Designing a minibinder against 5-formyltetrahydrofolate cyclo-ligase

The target, 5-formyltetrahydrofolate cyclo-ligase from Rhodocyclales: MSSAALDRRALREALIAERETQAPMLRLQLTHALLPPLGDLLDRLEPSVLGFCWPYRGEPDLREFLSLWRAQGRGRELALPVVHEQAASMAFHAWRPGVPMAPDRFGIPAPQGTAVLHPDVLIVPVNGFDARGYRIGYGGGFFDRTLAALQPKPVTVGVGFEIARLEDVRPEPHDVPLDWILTEDGVVVSPD

The starting minibinder, 89 residues long: MIRKFTLTGEKAEAFMVLYNNNFPFASMAFLDEDGNEAFAFAKRENGEATIQVLENDKLYEVESYEYDEDDGELTLEVDEDEPLDEDDE

Computed backbone of the complex, before any changes:
Amino acid sequence: MSSAALDRRALREALIAERETQAPMLRLQLTHALLPPLGDLLDRLEPSVLGFCWPYRGEPDLREFLSLWRAQGRGRELALPVVHEQAASMAFHAWRPGVPMAPDRFGIPAPQGTAVLHPDVLIVPVNGFDARGYRIGYGGGFFDRTLAALQPKPVTVGVGFEIARLEDVRPEPHDVPLDWILTEDGVVVSPD
Amino acid sequence: MIRKFTLTGEKAEAFMVLYNNNFPFASMAFLDEDGNEAFAFAKRENGEATIQVLENDKLYEVESYEYDEDDGELTLEVDEDEPLDEDDE
């Protein structure tokens, strides 16, 4: 039994595996190359609360850069997702270097005891993407349910590497593209 | 007034490689003397390079640096009394 779901799962696993096999120095260089265009975009968007994700399985590590971004401006907050219930959407909690942290069920650090914030811009790591702004995530729909629960909806900014580029993600009819996508090549998807 | 930070290892080497090859941005995390996480950043705009340190939620411009290739040690000096001015209420 071959199906689009099996093809997508295999593609996701291949994309993540390729990213995980990148040499650590190369991954560092590629991450650093995407940071200046990210900074320029943040200057345009001027978020008050910027949501992002702790790096997982070879994703770009943005913690250092975003800590600088927050420190350079007034009224800026960073937030990380916290999983409270498996069936519910995630909530975003304030984060700065040094706040109390505990691992979630996936071993990913999450802030403990910090304020709930509502991001107006949300950085989304992508495992795969296409030129139309559609992405391949980890499956299970966590991000999609979280985004649907955030009102007003944040501006979405995908981040990833060029190795994750696909000609066609083959999105499902109800999938929503990200507003922006950045790679080491700069802004590669933008709204019209 | 002058405070020194010493950064070592592969991260310090990578930071200096990027800086010396004129990358527009480089960063690294390190531990300050109290064991708290701090960050160094190198930025290059219009041919001018600057290095900054973020420590204890304060941002400092690095006034001088020295990289000892034999020991793999990067020393950054800041004026502790002159943090960059982004005070919040």
């Amino acid at each position: 039994m071959s199906s689009a779901a099996l093809d997508r799962r295999a593609l996701r696993e291949a994309l993540i595996a390729e990213r995980e096999t990148q040499a650590p120095m190369l991954r560092l260089q590629l991450t650093h190359a995407l940071l200046p265009p990210l900074g320029d975009l943040l200057d345009r968007l001027e978020p008050s609360v910027l949501g992002f994700c702790w790096p997982y399985r070879g994703e770009p590590d943005l913690r250092e850069f975003l800590s600088l971004w927050r420190a350079q401006g007034r009224g800026r907050e960073l937030a990380l997702p916290v999983v409270h219930e498996q069936a519910a959407s995630m909530a975003f909690h304030a984060w700065r270097p040094g706040v109390p942290m505990a691992p979630d069920r996936f071993g990913i650090p999450a802030p403990q005891g910090t304020a709930v914030l509502h991001p107006d811009v949300l950085i989304v790591p992508v495992n795969g993407f296409d030129a139309r702004g559609y992405r391949i995530g980890y499956g299970g729909g966590f991000f999609d349910r979280t985004l649907a629960a955030l009102q007003p909806k944040p501006v979405t900014v995908g981040v990833g590497f060029e190795i994750a580029r696909l000609e066609d993600v083959r999105p499902e009819p109800h999938d929503v593209p990200l507003d922006w996508i950045l790679t080491e090549d700069g802004v590669v998807v933008s709204p019209d | 007034m002058i405070r020194k930070f010493t950064l070592t290892g592969e991260k310090a080497e990578a930071f200096m490689v990027l800086y010396n090859n004129n990358f527009p941005f480089a960063s690294m995390a390190f531990l300050d003397e109290d064991g708290n996480e701090a960050f160094a950043f190198a930025k290059r705009e219009n041919g001018e390079a600057t290095i900054q340190v973020l420590e204890n939620d304060k941002l400092y411009e690095v006034e001088s640096y020295e990289y000892d290739e034999d020991d793999g040690e990067l020393t950054l000096e800041v004026d502790e009394d002159e943090p960059l001015d982004e005070d919040d209420e």

The site on the target is built mainly from two helical stretches. One presents M25, L28, Q29, H32, A33, L35 and P36, and the other E64, F65, S67, L68, R70, A71 and Q72. Loop residues G73, R74, R96 and P97 complete a surface that mixes hydrophobic and polar groups.

All structures and binding outcomes here come from prediction, and none has been measured. Each mutant is made from the best design so far, called the reference, and compared with it. The first reference is the starting design, which cannot be placed on the target with confidence.

1. A14N/P24E/A38F is strongly favored by the calculation. The binder now has a defined position, with N14 in its first helix lying against target M25 and L28, and its loop residue E24 against target P36. Binder F38 makes no lasting contact. Since the swaps arrive together, none can be credited alone. All three are carried forward in the new reference.

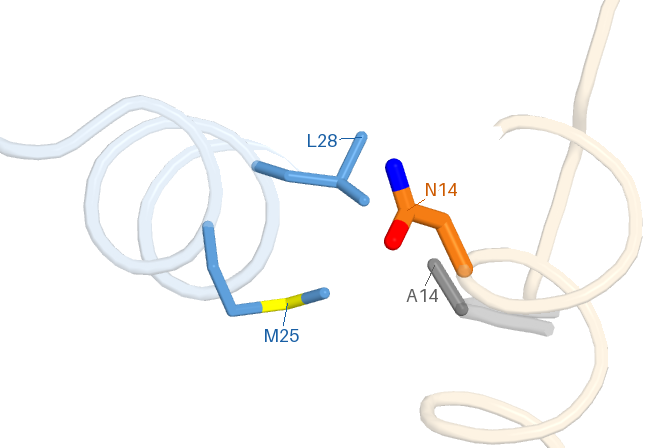
A14N beside target M25 and L28, with the old side chain in gray, the new one in orange and target residues in blue. Only one of the repeated predictions is pictured each time, with dashes for its possible hydrogen bonds; the description keeps to bonds found in a majority of the models.

2. M28F is a large predicted loss. In binder strand 2, methionine rests on target L28. The ring keeps that contact and reaches target H32, but H32 loses its contact with binder F23 and a hydrogen bond from binder S27. A rigid ring probably crowds this arrangement, and a new contact between binder L18 and target M25 does not compensate.

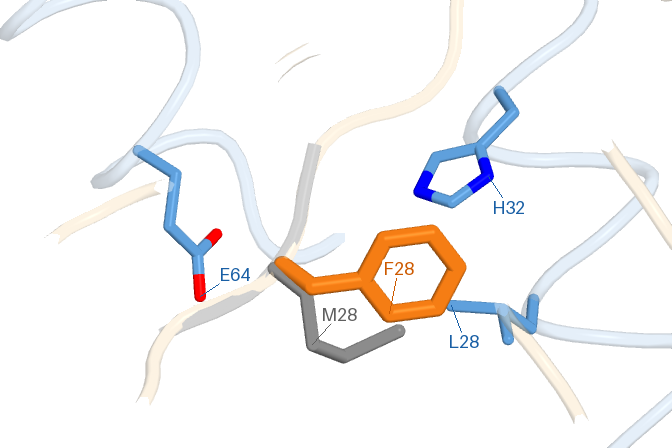
M28F with target L28, H32 and E64.

3. E24P, which restores the starting residue in this binder loop, ranks worse. Both side chains lie against target P36, so the contacts do not explain the difference. Proline restricts the backbone and lacks an amide hydrogen, which may suit the loop less well. The reference keeps E24.

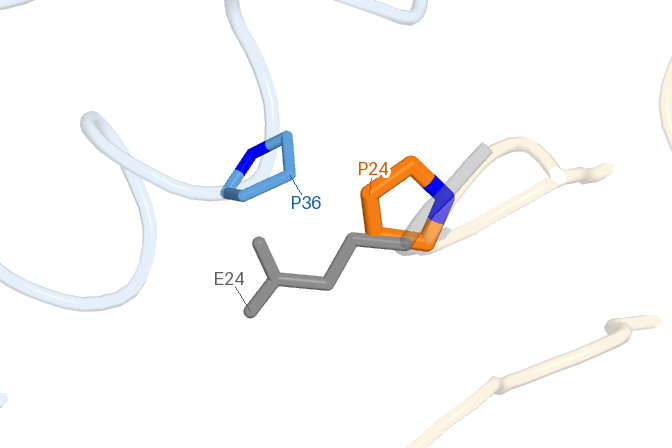
E24P next to target P36.

4. A29Y is predicted to be harmful. Alanine in binder strand 2 sits against target E64, while tyrosine also reaches target P97, and the binder shifts. Binder K11 gains a salt bridge to target E64, but binder S27 loses its hydrogen bonding to target H32 and binder N14 leaves target M25. The larger side chain seems to fit only by moving the rest of the interface.

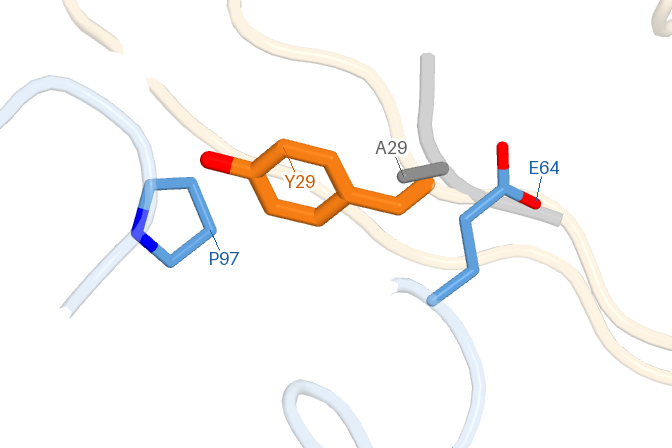
A29Y with target E64 and P97, the old binder laid onto the new pose.

5. F25Y/A26V/D87N is predicted to be harmless, ranking about level with the reference, and is not kept. In binder strand 2, Y25 holds target L35 and F65 and trades L68 for P36, while V26 meets target H32 more fully than alanine does. Binder N87 only grazes target R74, on which D87 rests. The effects may all be small, or they may cancel.

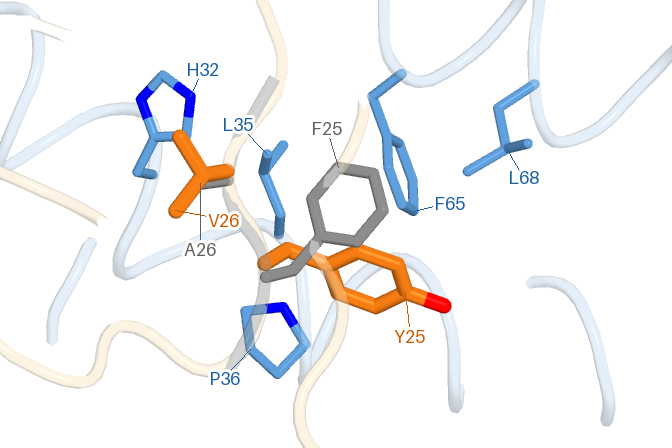
F25Y and A26V among target H32, L35, P36, F65 and L68.

6. N14Q/F39Q/D88Y ranks far worse, and the binder can no longer be placed reliably. In the reference, binder N14 touches target M25 and L28, F39 in strand 3 covers target E64, S67 and P97, and D88 has no regular partner. Losing the broad aromatic face of F39 is a plausible cause, although this mutant does not isolate it.

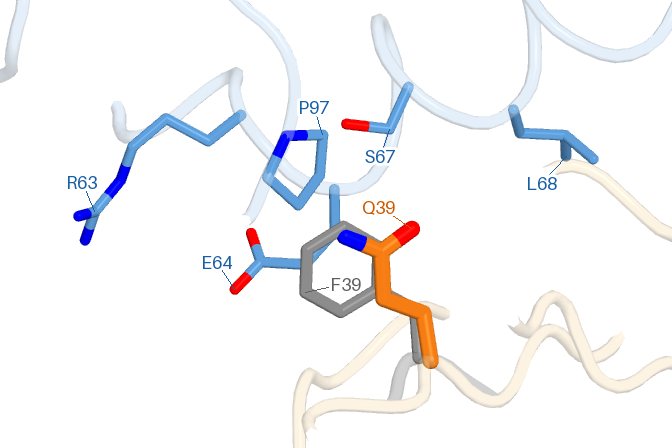
F39Q with target R63, E64, S67, L68 and P97.

7. E86K brings a predicted gain. In the binder's C-terminal loop, glutamate makes a backbone-to-backbone hydrogen bond with target G73. Lysine instead bonds to the backbone of target A71 and lies along Q72 and G73, while binder D87 gains a backbone-to-backbone bond with target Q72. The tail appears better seated at the end of the target helix. This mutant becomes the reference.

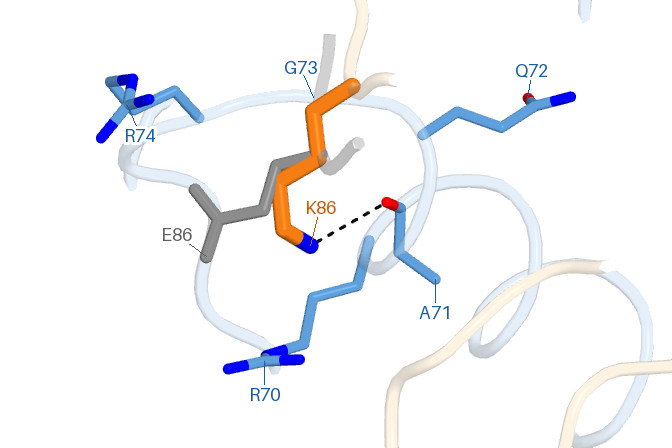
E86K alongside target R70, A71, Q72, G73 and R74.

8. The calculation disfavors F25I/F41H. Binder I25 keeps target L35, P36 and F65 but gives up L68. In binder strand 3, H41 keeps target L68 and exchanges E64 for F65. New contacts form elsewhere, including a hydrogen bond from binder Q52 to target Q72, yet binder S27 loses one to target H32. From this mutant alone, either swap could be responsible.

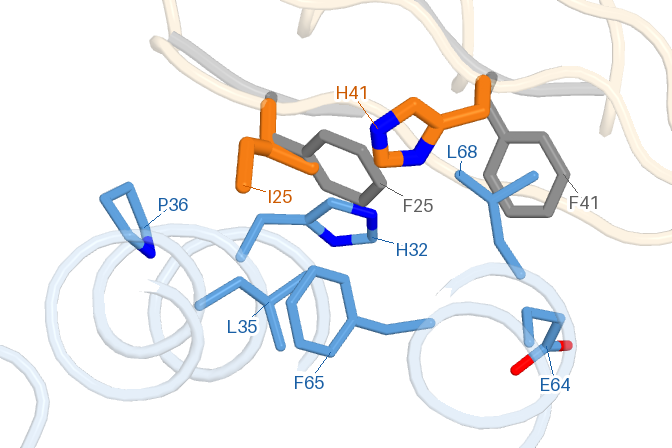
F25I and F41H with target H32, L35, P36, E64, F65 and L68.

9. F25I/D71E ranks better, and both swaps enter the reference. Binder I25 again sits on target L35, P36 and F65 without reaching L68. Binder loop position 71 has no consistent target contact before or after. A compact branched side chain may suit the hydrophobic patch, but no new contact explains the gain, and an indirect effect of D71E remains possible.

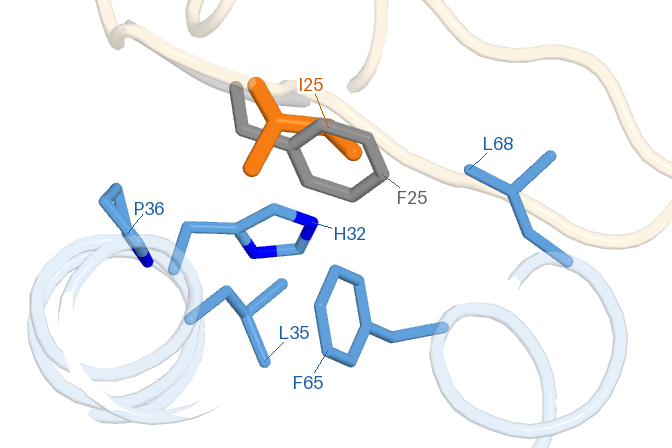
F25I among target H32, L35, P36, F65 and L68.

10. M28F/A29Q/F41H is strongly disfavored by the calculation. Binder F28 again reaches target H32, binder Q29 stays on target E64, and binder H41 keeps target L68 but loses E64. Despite some new contacts elsewhere, binder S27 loses a hydrogen bond to target H32 and binder F39 leaves target P97. M28F is already suspect, but its share here is unknown.

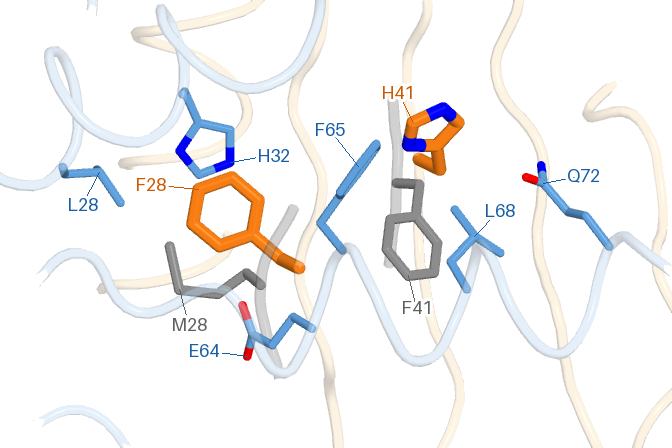
F41H and M28F with target L28, H32, E64, F65, L68 and Q72.

11. F41H by itself is predicted to be very harmful. Phenylalanine spans target E64 and L68, whereas histidine holds only L68. Binder L59 loses target L68, binder L54 moves from target S67 to L68, and the hydrogen bond from binder S27 to target H32 goes again. The smaller, more polar ring probably fills this space poorly, which makes F41H the likelier cause of the loss in mutant 8.

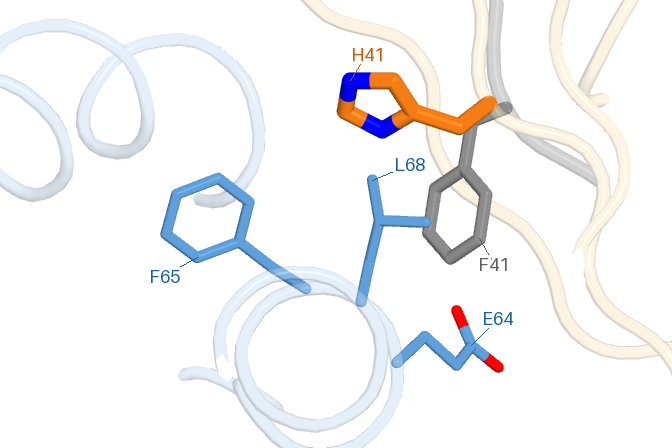
F41H beside target E64, F65 and L68.

12. A26I ranks far worse. Alanine in binder strand 2 only brushes target H32. Isoleucine meets target P36 instead, and the binder shifts, pulling its N14 and L18 off target L28 and its V17 off target M25. Valine is tolerated here within mutant 5, so the position may have a size limit that isoleucine exceeds.

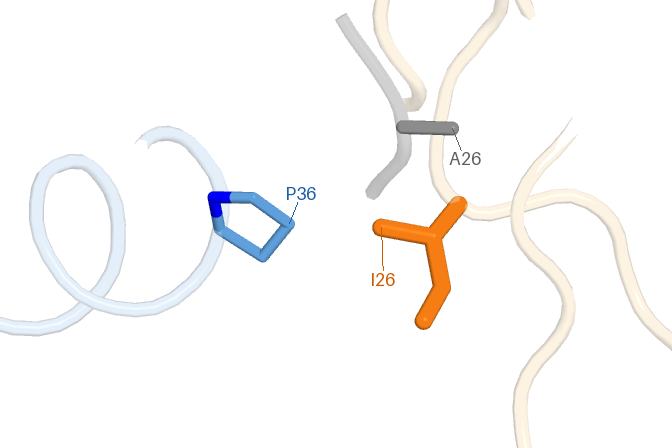
A26I near target P36, with the old binder superimposed on the new pose.

13. M28F/Y65W/D85N gives a large predicted loss. Binder position 65, in strand 6, has no lasting target contact with either side chain, and binder N85 gains a hydrogen bond to the backbone of target A71. Binder F28 once more presses on target H32 as binder S27 loses a hydrogen bond to it. The resemblance to mutant 2 points to M28F without clearing the other swaps.

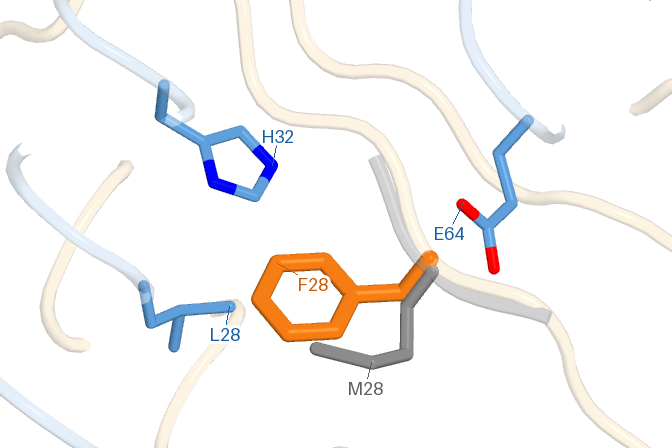
M28F beside target L28, H32 and E64.

14. The calculation strongly disfavors F39Y/K43S/D57N. Binder Y39 retains target E64, S67 and P97, while S43 loses the lysine's slight touch on target L68 and Q72. At binder loop position 57, a salt bridge to target R70 becomes a hydrogen bond, and binder K86 lets go of target A71 and G73. The lost charge pairing may matter, but it is not tested alone.

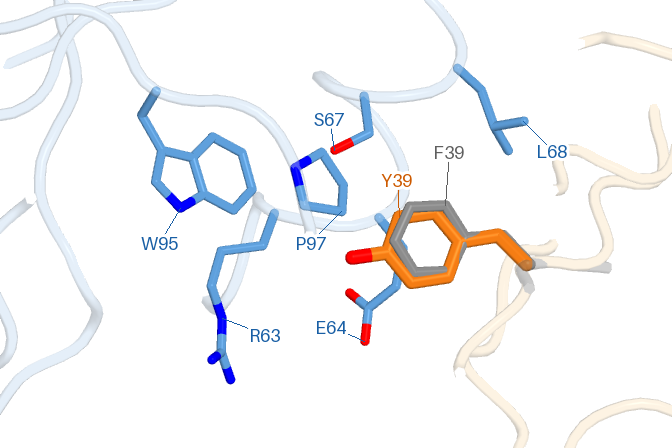
F39Y with target R63, E64, S67, L68, W95 and P97.

15. I25F/A26S/L54S is predicted to be very harmful and leaves the binder's placement uncertain. In the reference, binder I25 covers target L35, P36 and F65, A26 skims target H32, and L54 in strand 4 rests on target S67 and A71. Earlier references dock with F25, so suspicion falls more on the serines, which put polar groups where nonpolar ones face the target.

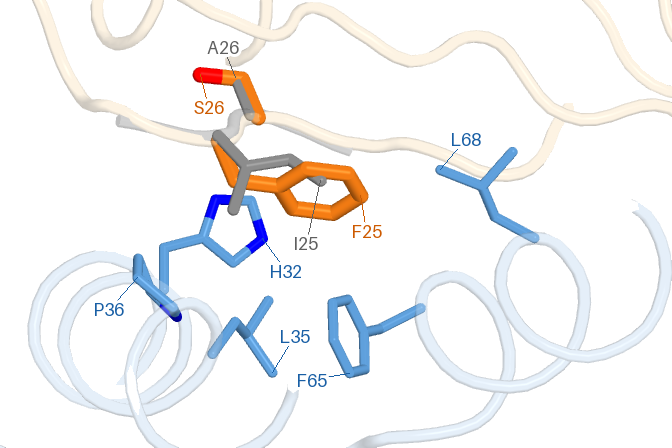
I25F and A26S among target H32, L35, P36, F65 and L68.

16. N14W/M28R/K43H ranks worse. Binder W14 keeps target M25 and L28 and adds target P24, binder R28 stays on target L28, and binder H43 only grazes target L68. Binder A29 even gains a backbone hydrogen bond to target E64, so the contacts give no clear reason for the loss. Placing a charge against a leucine is one possible cost.

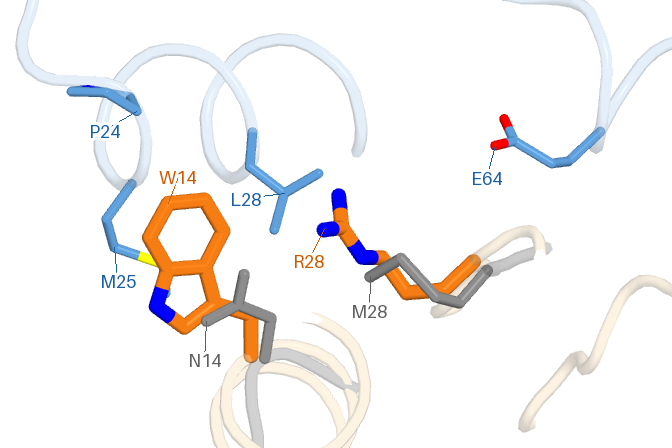
N14W and M28R with target P24, M25, L28 and E64.

17. With F39N, the predicted loss is large. The phenyl ring covers target E64, S67 and P97, whereas asparagine hardly reaches E64 and S67 and misses P97. Binder F41 also slips from target E64 to F65, and binder S27 loses a hydrogen bond to target H32. This single swap suggests that position 39 needs a broad nonpolar face, in line with mutant 6.

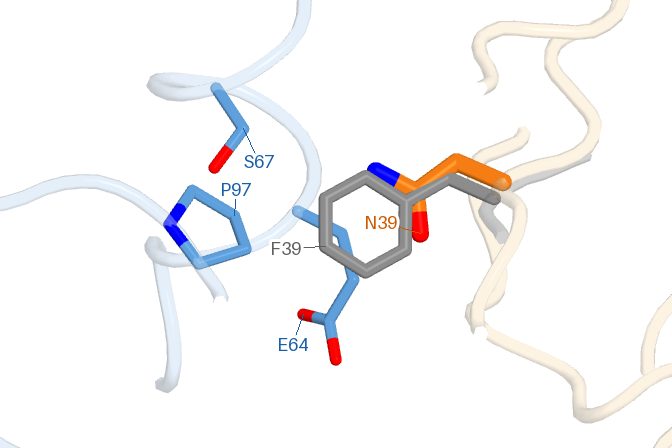
F39N next to target E64, S67 and P97.

18. E24L/I25Y/L54V ranks far worse, and no dependable binding arrangement emerges. The swaps alter binder residues that, in the reference, meet target P36 (E24), target L35, P36 and F65 (I25), and target S67 and A71 (L54). Tyrosine at 25 is tolerated in mutant 5, so the other swaps or the combination may be responsible, but there are no new contacts to inspect.

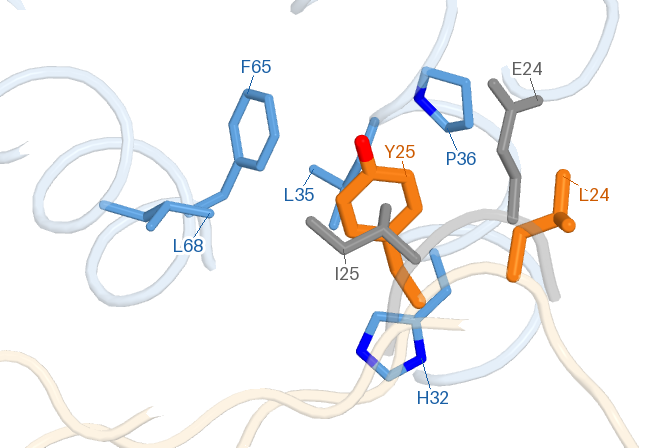
I25Y and E24L with target H32, L35, P36, F65 and L68.

The best design overall is mutant 9, which carries A14N/P24E/F25I/A38F/D71E/E86K. It ranks far better than the start and has a confident predicted interface.

Its sequence: MIRKFTLTGEKAENFMVLYNNNFEIASMAFLDEDGNEFFAFAKRENGEATIQVLENDKLYEVESYEYDEDEGELTLEVDEDEPLDKDDE

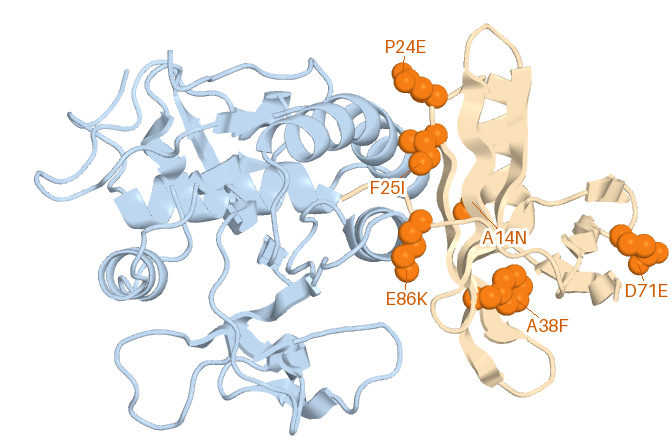
The whole final complex, with the target in pale blue, the binder in pale orange and side chains that differ from the start as orange spheres.

Along the target helix from M25 to P36, the predictions favor a mostly nonpolar cover from binder V17, L18, F23, I25 and M28, flanked by N14 and E24. Glutamate is preferred to proline at 24, and isoleucine at 25 is supported only as part of a pair of swaps. Binder S27 supplies hydrogen bonding to target H32, and its disruption recurs in mutants that rank worse. Nearby, the predictions favor small residues at binder positions 26 and 29 and flexible methionine at 28.

Along the target helix from E64 to Q72, they favor phenylalanine at binder positions 39 and 41, accompanied by L54, L59 and an acidic D57 facing target R70. In the binder's tail, lysine is favored at 86, where it and D87 hydrogen bond to the target backbone while E89 pairs with target R74. The changes to avoid, by these predictions, are bulky side chains at binder positions 26, 28 and 29, and smaller polar replacements for the rings at 39 and 41.